The target is a DUF296 domain-containing protein from Chloroflexota, and the chain shown may be just one domain of it.

Target sequence: MQTIHFKRGQSYLFRLPPGEDLVVGLYRVCREQNIACGAFQVHGAVRNATVGHLDQESGQVQRRVLDGEHDLVQCTGNVSSEGDSFSVHAYAVLSDREGRVTAGKLLEAEVFVAEVFCQELRGRVPVRTQDPETGLSLWPPA

The site includes a loop from Pro17 to Asp21, a helix bearing Val24, Tyr27 and Arg28, and strands carrying Arg63, Leu107, Glu108 and Glu110. It mixes greasy surface with charges, mostly negative.

Starting minibinder, 65 residues: QEPEYDENFTKREQFRYFFRKFLKEYPGIAKSNYLGYKYTGFKKFLKENGVDFSLEDLKKLFFNQ

Backbone model:
């Protein structure tokens, strides 16, 4: 049975330091603060991001390396459990200095600026497992 | 205590070998509490040493040691 009702936990507002990977940095903070379930948003600027695009027919993720400086126009995601660890999933909209926009699952990016808001959720933490219908690592459906 | 590189290493043993070598070469990063510095630094180290790792394997090293 999927738990969909949570109590509001602690709210966090912080900055990741330049040079740290954004996704690994979010994981680090969640681990340090013991945030096992929550939602976050990030604003800032990154370098050398990699985004993923799911091919829904094949289930394969196509990767695109975004060399150089990009504004992190939008980045949102969640943290939950997967196996014995925390699982951080983020999606982003990025723009380069020529105004080109790329969006997708944010797989990695070196931080220049990353200002983070995170809302912890308290309750039975959803656990990602392989979903038989999609083949993806997902929580059970509601 | 670290063994020399062995061509028969599993992927995990290979990553551990290069990661320990990386930390020895960059002691300032090794002392850092910022896990993401280790990630970005190790990627650069792997590129410099001609070692090709998948993104999934790198993340397993940092999340499920």
């Amino acid at each position: 049975m999927q738990t969909i009702h949570f109590k509001r936990g602690q709210s966090y507002l912080f900055r990741l330091p330049p040079g740290e990977d954004l996704v690994v940095g979010l994981y680090r903070v969640c681990r340090e603060q013991n945030i096992a379930c929550g939602a976050f948003q990030v604003h800032g600027a990154v370098r050398n991001a990699t985004v993923g695009h799911l091919d829904q027919e094949s289930g394969q993720v196509q990767r695109r390396v975004l060399d150089g400086e990009h504004d992190l126009v939008q980045c949102t995601g969640n943290v939950s459990s997967e196996g014995d660890s925390f699982s951080v999933h983020a999606y982003a909209v990025l723009s380069d200095r020529e105004g080109r926009v790329t969006a997708g699952k944010l797989l990695e990016a070196e931080v220049f600026v990353a200002e983070v808001f995170c809302q912890e959720l308290r309750g039975r933490v959803p656990v990602r497992t392989q979903d038989p219908e999609t083949g993806l690592s997902l929580w059970p459906p509601a | 205590q670290e063994p020399e590189y062995d061509e028969n290493f599993t992927k995990r043993e290979q990553f551990r070998y290069f990661f320990r070598k990386f930390l020895k070469e960059y002691p300032g990063i090794a002392k850092s509490n910022y896990l993401g510095y280790k990630y970005t630094g190790f990627k650069k180290f792997l590129k410099e040493n001609g070692v090709d790792f998948s993104l999934e394997d790198l993340k397993k090293l940092f999340f499920n040691q």

All structures and changes in binding here come from computation, not measurement. Each mutant is built on the current lead, initially this starting design, and compared with it. Residues belong to the binder unless marked as the target's.

## Mutant 1

Does p.Tyr34Phe + p.Tyr37Asn + p.Leu55Ile cost us anything in binding?

Prediction: yes, a great deal. In the current lead, Tyr34 lies against target Pro17, Glu20 and Arg28. Tyr37 covers the target loop and hydrogen-bonds to its Pro18 backbone, while Leu55 meets target Arg63, Leu107 and Glu108. The mutant has no dependable placement, so we cannot tell whether the missing hydroxyl, shorter side chain or shifted branch is responsible.

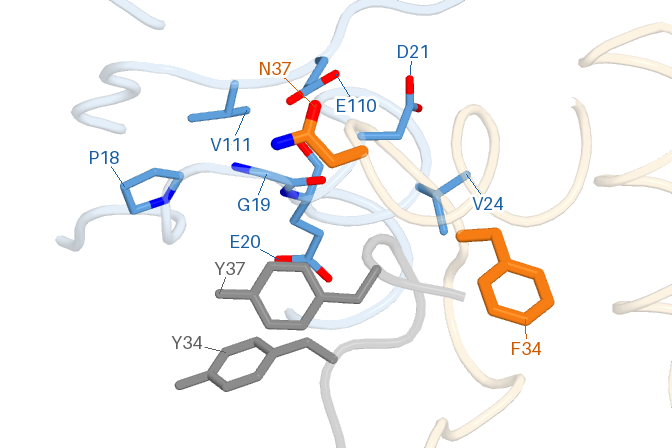
Edits p.Tyr37Asn + p.Tyr34Phe laid onto the earlier pose near target Pro18, Gly19 and Glu20, with old side chains gray, new ones orange and target residues blue. The close-ups each come from a single predicted structure, whose polar contacts are dashed; the text follows the consensus of the predictions, so the two can differ.

## Mutant 2

Does p.Gly36Tyr + p.Glu56Trp + p.Phe63Met improve recognition of the target?

Prediction: no, recognition worsens sharply, and the model cannot settle on a pose. Gly36, in helix 3, hydrogen-bonds through its backbone to target Glu20 and Asp21, an approach that probably leaves no room for a ring. In helix 4, Glu56 gives up its salt bridge to target Arg63, and Phe63 its ring against target Val24 and Tyr27.

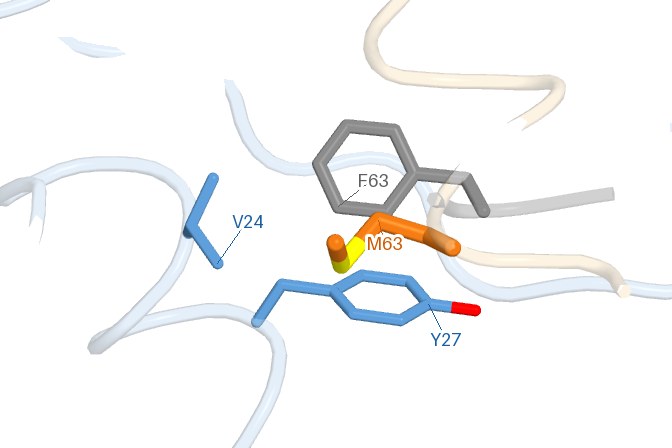
Edit p.Phe63Met beside target Val24 and Tyr27.

## Mutant 3

With p.Tyr34Asp + p.Glu56Tyr + p.Lys59Glu, would you call the binder stronger or weaker?

Prediction: much weaker, with no trustworthy arrangement of the complex. Aspartate brings negative charge toward target Glu20, and tyrosine cannot renew the salt bridge at 56. Lys59 hydrogen-bonds to the backbone of target Leu107, and glutamate lacks its donor group. Any of these could hurt.

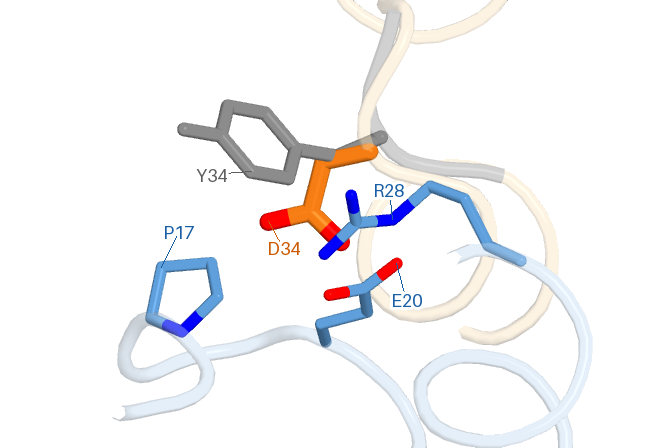
Edit p.Tyr34Asp laid onto the earlier pose beside target Pro17, Glu20 and Arg28.

## Mutant 4

Any binding benefit from p.Glu25Lys + p.Thr40Ser + p.Lys59Leu?

Prediction: none; the set is a heavy liability and leaves the docking uncertain. Glu25, in helix 1, has no lasting target contact. Thr40 hydrogen-bonds to the target's Gly19 backbone and rests on its Asp21 and Glu110. Serine keeps the hydroxyl but sheds a methyl, while leucine at 59 has no amine. Lost packing or lost bonding may be to blame.

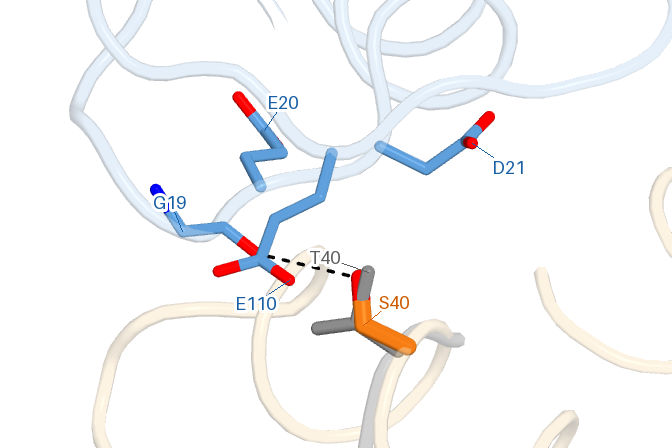
Edit p.Thr40Ser near target Gly19, Asp21 and Glu110.

## Mutant 5

Do we pay in binding for p.Leu35Tyr + p.Leu55Phe + p.Phe63Trp?

Prediction: yes, dearly. Leu35 nestles against Val24, Tyr27 and Arg28 on the target helix, Phe63 shares that patch, and Leu55 lies on the target strands. Each becomes a larger aromatic residue. Crowding is plausible, though no reliable pose emerges to show it.

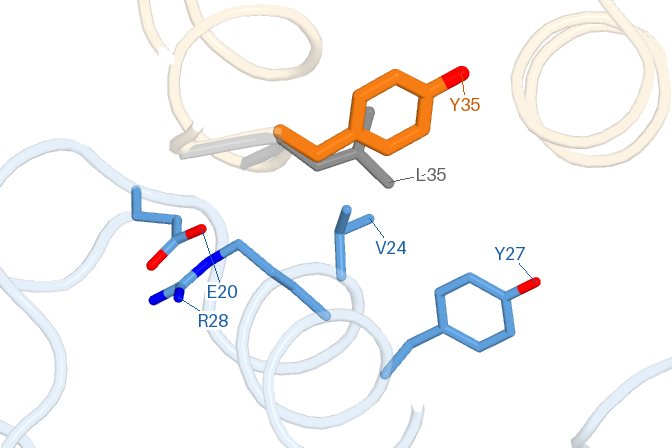
Edit p.Leu35Tyr beside target Val24, Tyr27 and Arg28.

## Mutant 6

Does p.Leu35Ile + p.Thr40Asp + p.Phe63Leu confer better recognition?

Prediction: no, it is far poorer, and the binder finds no convincing seat. Aspartate at 40 would face target Asp21 and Glu110, inviting repulsion. Isoleucine changes the shape presented to the target helix, and leucine at 63 offers it less surface. The three effects cannot be separated here.

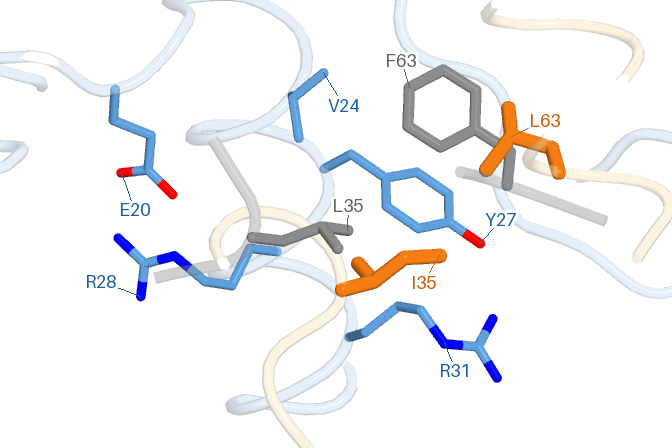
Edits p.Leu35Ile + p.Phe63Leu near target Val24, Tyr27 and Arg28.

## Mutant 7

Would p.Lys43Glu + p.Lys59Phe + p.Phe63Tyr make a stronger or weaker binder?

Prediction: weaker by a wide margin, with the pose unresolved. Lys43 forms a salt bridge with target Glu108, so reversing its charge probably turns attraction into repulsion. Position 59 again loses its donor, and 63 gains a hydroxyl near the greasy target Val24.

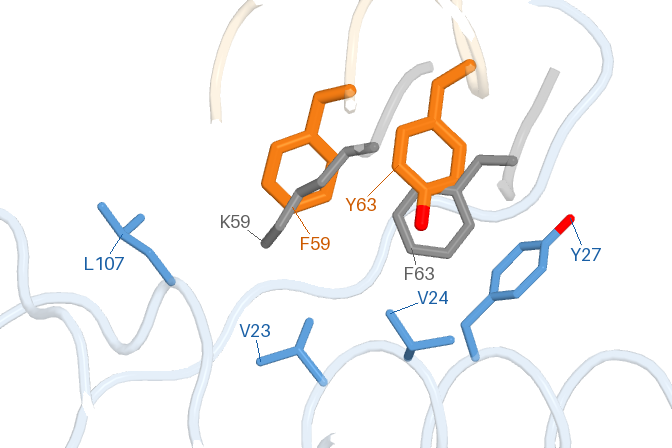
Edits p.Phe63Tyr + p.Lys59Phe laid onto the earlier pose near target Val24, Tyr27 and Leu107.

## Mutant 8

Is there a binding benefit from p.Gln1Asn + p.Asn8Ser + p.Thr40Leu?

Prediction: yes, a benefit, and this mutant becomes the current lead. Loop positions 1 and 8 make no steady target contact before or after. Leu40 gives up threonine's hydrogen bond but still packs against target Asp21 and Glu110, perhaps covering their carbon atoms better. Lys59 gains packing on target Leu107, while Leu55 leaves target Arg63. Leu40 is the likeliest contributor, though it is not tested alone.

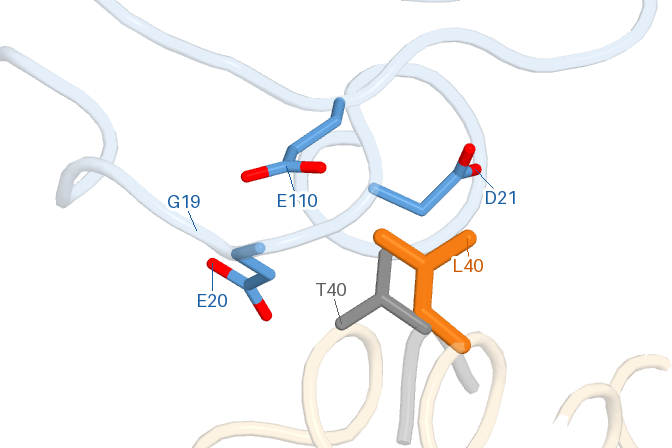
Edit p.Thr40Leu near target Gly19, Asp21 and Glu110.

## Mutant 9

Does p.Tyr34Arg + p.Leu40Met + p.Phe62Val cost any binding?

Prediction: yes, binding is lost. Arg34 keeps target Pro17 and Arg28 but leaves Glu20, and its positive charge beside target Arg28 is probably unfavorable. Met40 retains leucine's partners, and position 62 merely grazes the target either way. Phe63 gains a backbone hydrogen bond to target Arg31. However, Leu35 loses target Val24 and a backbone bond to target Glu20, and Lys59 stops packing on target Leu107.

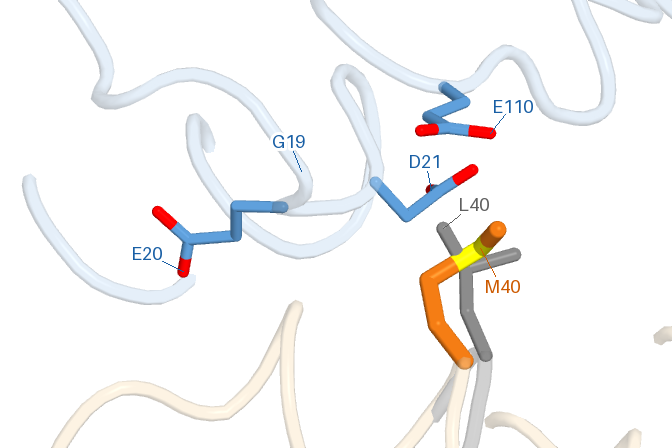
Edit p.Leu40Met beside target Asp21 and Glu110.

## Mutant 10

Is the target better recognized with p.Tyr34Asn + p.Leu40Phe + p.Phe63Met?

Prediction: no, much worse, and no binding mode stands out. Asparagine may be too small to span tyrosine's contacts, and a rigid ring at 40 may fit less well than leucine. Methionine replaces a ring that, in the current lead, touches target Val23, Val24 and Tyr27.

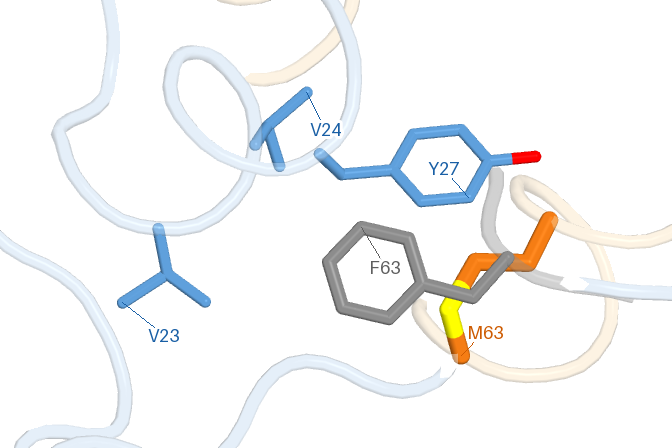
Edit p.Phe63Met laid onto the earlier pose beside target Val23, Val24 and Tyr27.

## Mutant 11

Stronger or weaker after p.Tyr34Asn + p.Tyr39Asp + p.Lys59Met?

Prediction: far weaker, with the binder's position in doubt. Tyr39 packs against target Asp21, Val24 and Glu108 and hydrogen-bonds to that glutamate. Aspartate would put a short acid among acids. Methionine resembles lysine's stalk but lacks the amine to bond with target Leu107, and the ring at 34 is gone again.

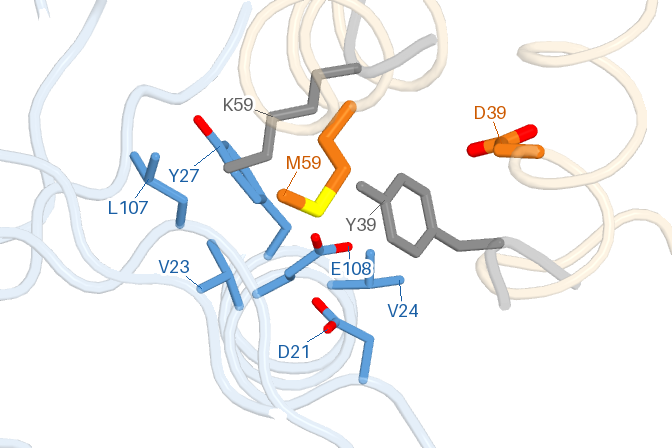
Edits p.Lys59Met + p.Tyr39Asp near target Asp21, Val24, Leu107 and Glu108.

## Mutant 12

Does binding gain anything from p.Tyr34Phe + p.Leu35Ile + p.Leu40Ser?

Prediction: nothing; it suffers badly, and no credible complex forms. The first two edits look mild, yet they alter neighbors that together cover target Pro17, Glu20, Val24, Tyr27 and Arg28. Serine also removes most of the side chain facing target Asp21 and Glu110. Small losses of fit may be adding up.

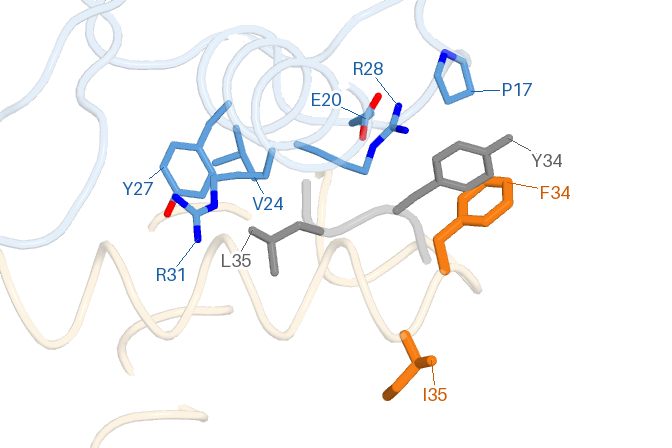
Edits p.Tyr34Phe + p.Leu35Ile near target Pro17, Glu20, Val24, Tyr27 and Arg28.

## Mutant 13

Is there a binding cost to p.Gly36Phe + p.Tyr37Leu + p.Gln65Ser?

Prediction: yes, a large one, and the pose becomes unreliable. Gln65, at the tail, has no steady partner. Leucine at 37 cannot make tyrosine's hydrogen bond to target Pro18. The stronger suspect is the ring at 36, which could push the binder backbone away from target Glu20 and Asp21.

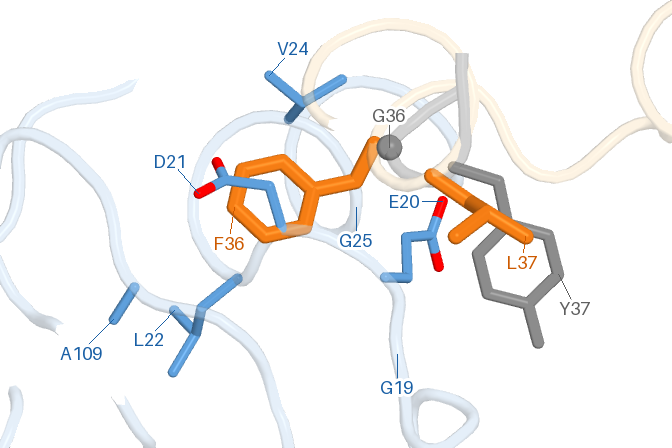
Edits p.Gly36Phe + p.Tyr37Leu laid onto the earlier pose near target Gly19, Glu20 and Asp21.

## Mutant 14

Does p.Tyr37Lys + p.Gly41Ala + p.Phe63Leu sharpen recognition?

Prediction: yes, recognition improves, and all three edits pass into the current lead. Lys37 loses the bond to target Pro18 but still lies along target Pro17, Gly19 and Glu20. Its charge may suit this acidic loop, although no salt bridge appears. Ala41 makes no steady contact but may stabilize helix 3.

Leu63 keeps only target Tyr27. Leu55 regains target Arg63, while Tyr39 and Lys59 lose packing on target Glu108 and Leu107, respectively. The contacts alone do not explain the gain. Leu63 also appears in mutant 6, so its companions evidently matter.

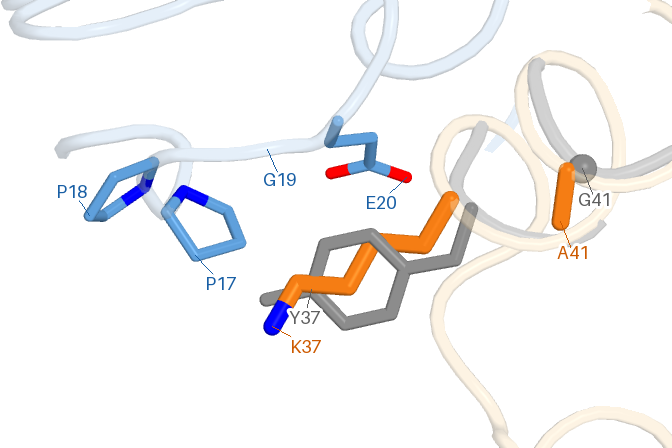
Edits p.Tyr37Lys + p.Gly41Ala near target Pro17, Pro18, Gly19 and Glu20.

## Mutant 15

Would you expect stronger or weaker binding from p.Tyr34Phe + p.Leu40Lys + p.Leu63Arg?

Prediction: much weaker, with no well-defined docking. Lysine might seem to suit target Asp21 and Glu110, but it replaces leucine's branched packing surface. Arginine puts charge where leucine rests on target Tyr27. Phe34 is once more in a losing mutant, hinting, without isolating it, that tyrosine's hydroxyl matters.

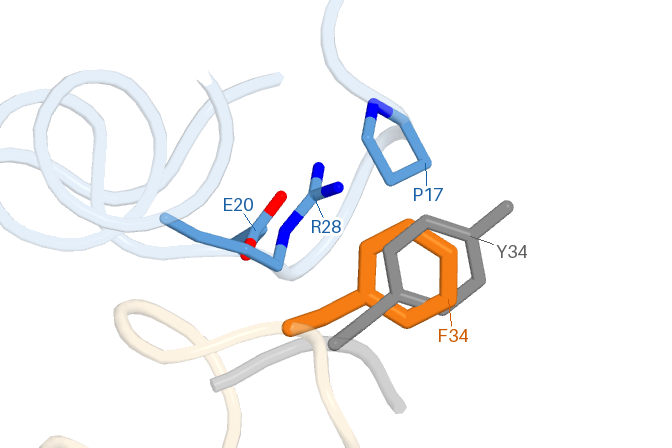
Edit p.Tyr34Phe laid onto the earlier pose beside target Pro17, Glu20 and Arg28.

## Mutant 16

Any benefit to binding from p.Asp6Ser + p.Ser54Leu + p.Leu55Val?

Prediction: yes, and this mutant takes over as the current lead. Position 6 stays out of steady contact. Leu54, in the loop before helix 4, packs on target Arg63, where serine had no lasting partner. Position 55 trades target Arg63 for Glu108 and keeps Leu107. Glu56 recovers its salt bridge to target Arg63 and packs on it and target Leu107, though Leu35 loses its backbone bond to target Glu20. The edits at 54 and 55 may together seat helix 4 better.

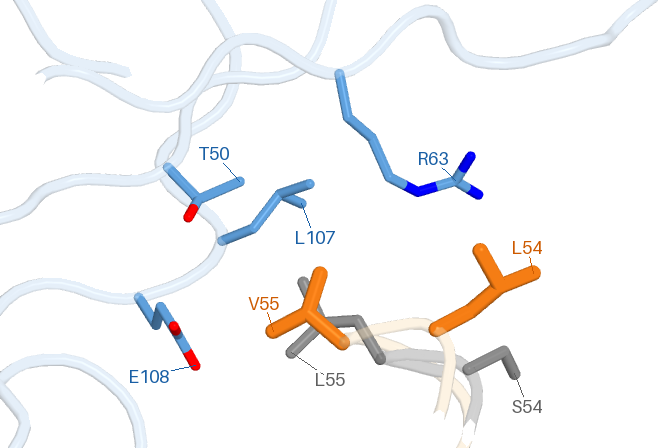
Edits p.Leu55Val + p.Ser54Leu near target Thr50, Arg63, Leu107 and Glu108.

## Mutant 17

Does p.Tyr34Met + p.Gly36Tyr + p.Tyr39Asn carry a cost in binding?

Prediction: yes, a severe one, and the model cannot place the binder with assurance. Methionine removes the ring lying against target Pro17 and Arg28. Tyrosine at 36 probably obstructs the backbone's approach, and asparagine is likely too short to span target Val24 and Glu108 as Tyr39 does.

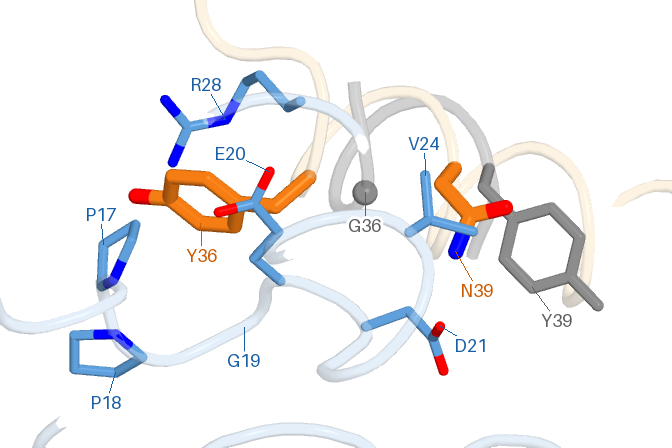
Edits p.Tyr39Asn + p.Gly36Tyr laid onto the earlier pose near target Glu20, Asp21 and Val24.

## What does this target want?

The best design is mutant 16, which also carries the edits of mutants 8 and 14. Its interface is confidently modelled, and its predicted binding is far better than the starting design's.

Final sequence: NEPEYSESFTKREQFRYFFRKFLKEYPGIAKSNYLGKKYLAFKKFLKENGVDFLVEDLKKLFLNQ

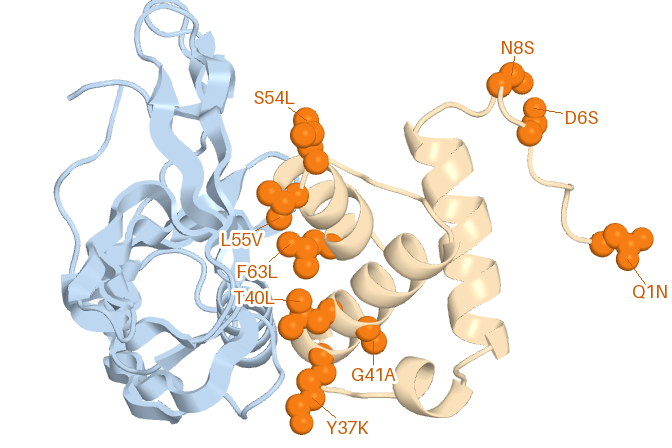
The whole final complex, target pale blue and binder pale orange, with side chains that differ from the start as orange spheres.

Every mutant combines edits, so preferences at single positions remain inferences. Around helix 3, the predictions favor Tyr34 against target Pro17 and Arg28, Leu35 on the target helix, and Gly36 bringing its backbone close to target Glu20 and Asp21. They favor lysine along the target loop at 37, a mid-sized hydrophobic leucine at 40, and Tyr39 and Lys43 bonding to target Glu108.

Around helix 4, they favor Leu54 and the acidic Glu56 at target Arg63, a compact Val55 on target Leu107 and Glu108, Lys59 donating to the target's Leu107 backbone, and Leu63 against target Tyr27.

They argue against rings at 36, 55 and 56, acids at 39, 40 and 43, and positive charge beside target Arg28. Every mutant that replaces Tyr34, Leu35 or Lys59 is predicted to bind worse, even when the swap looks conservative.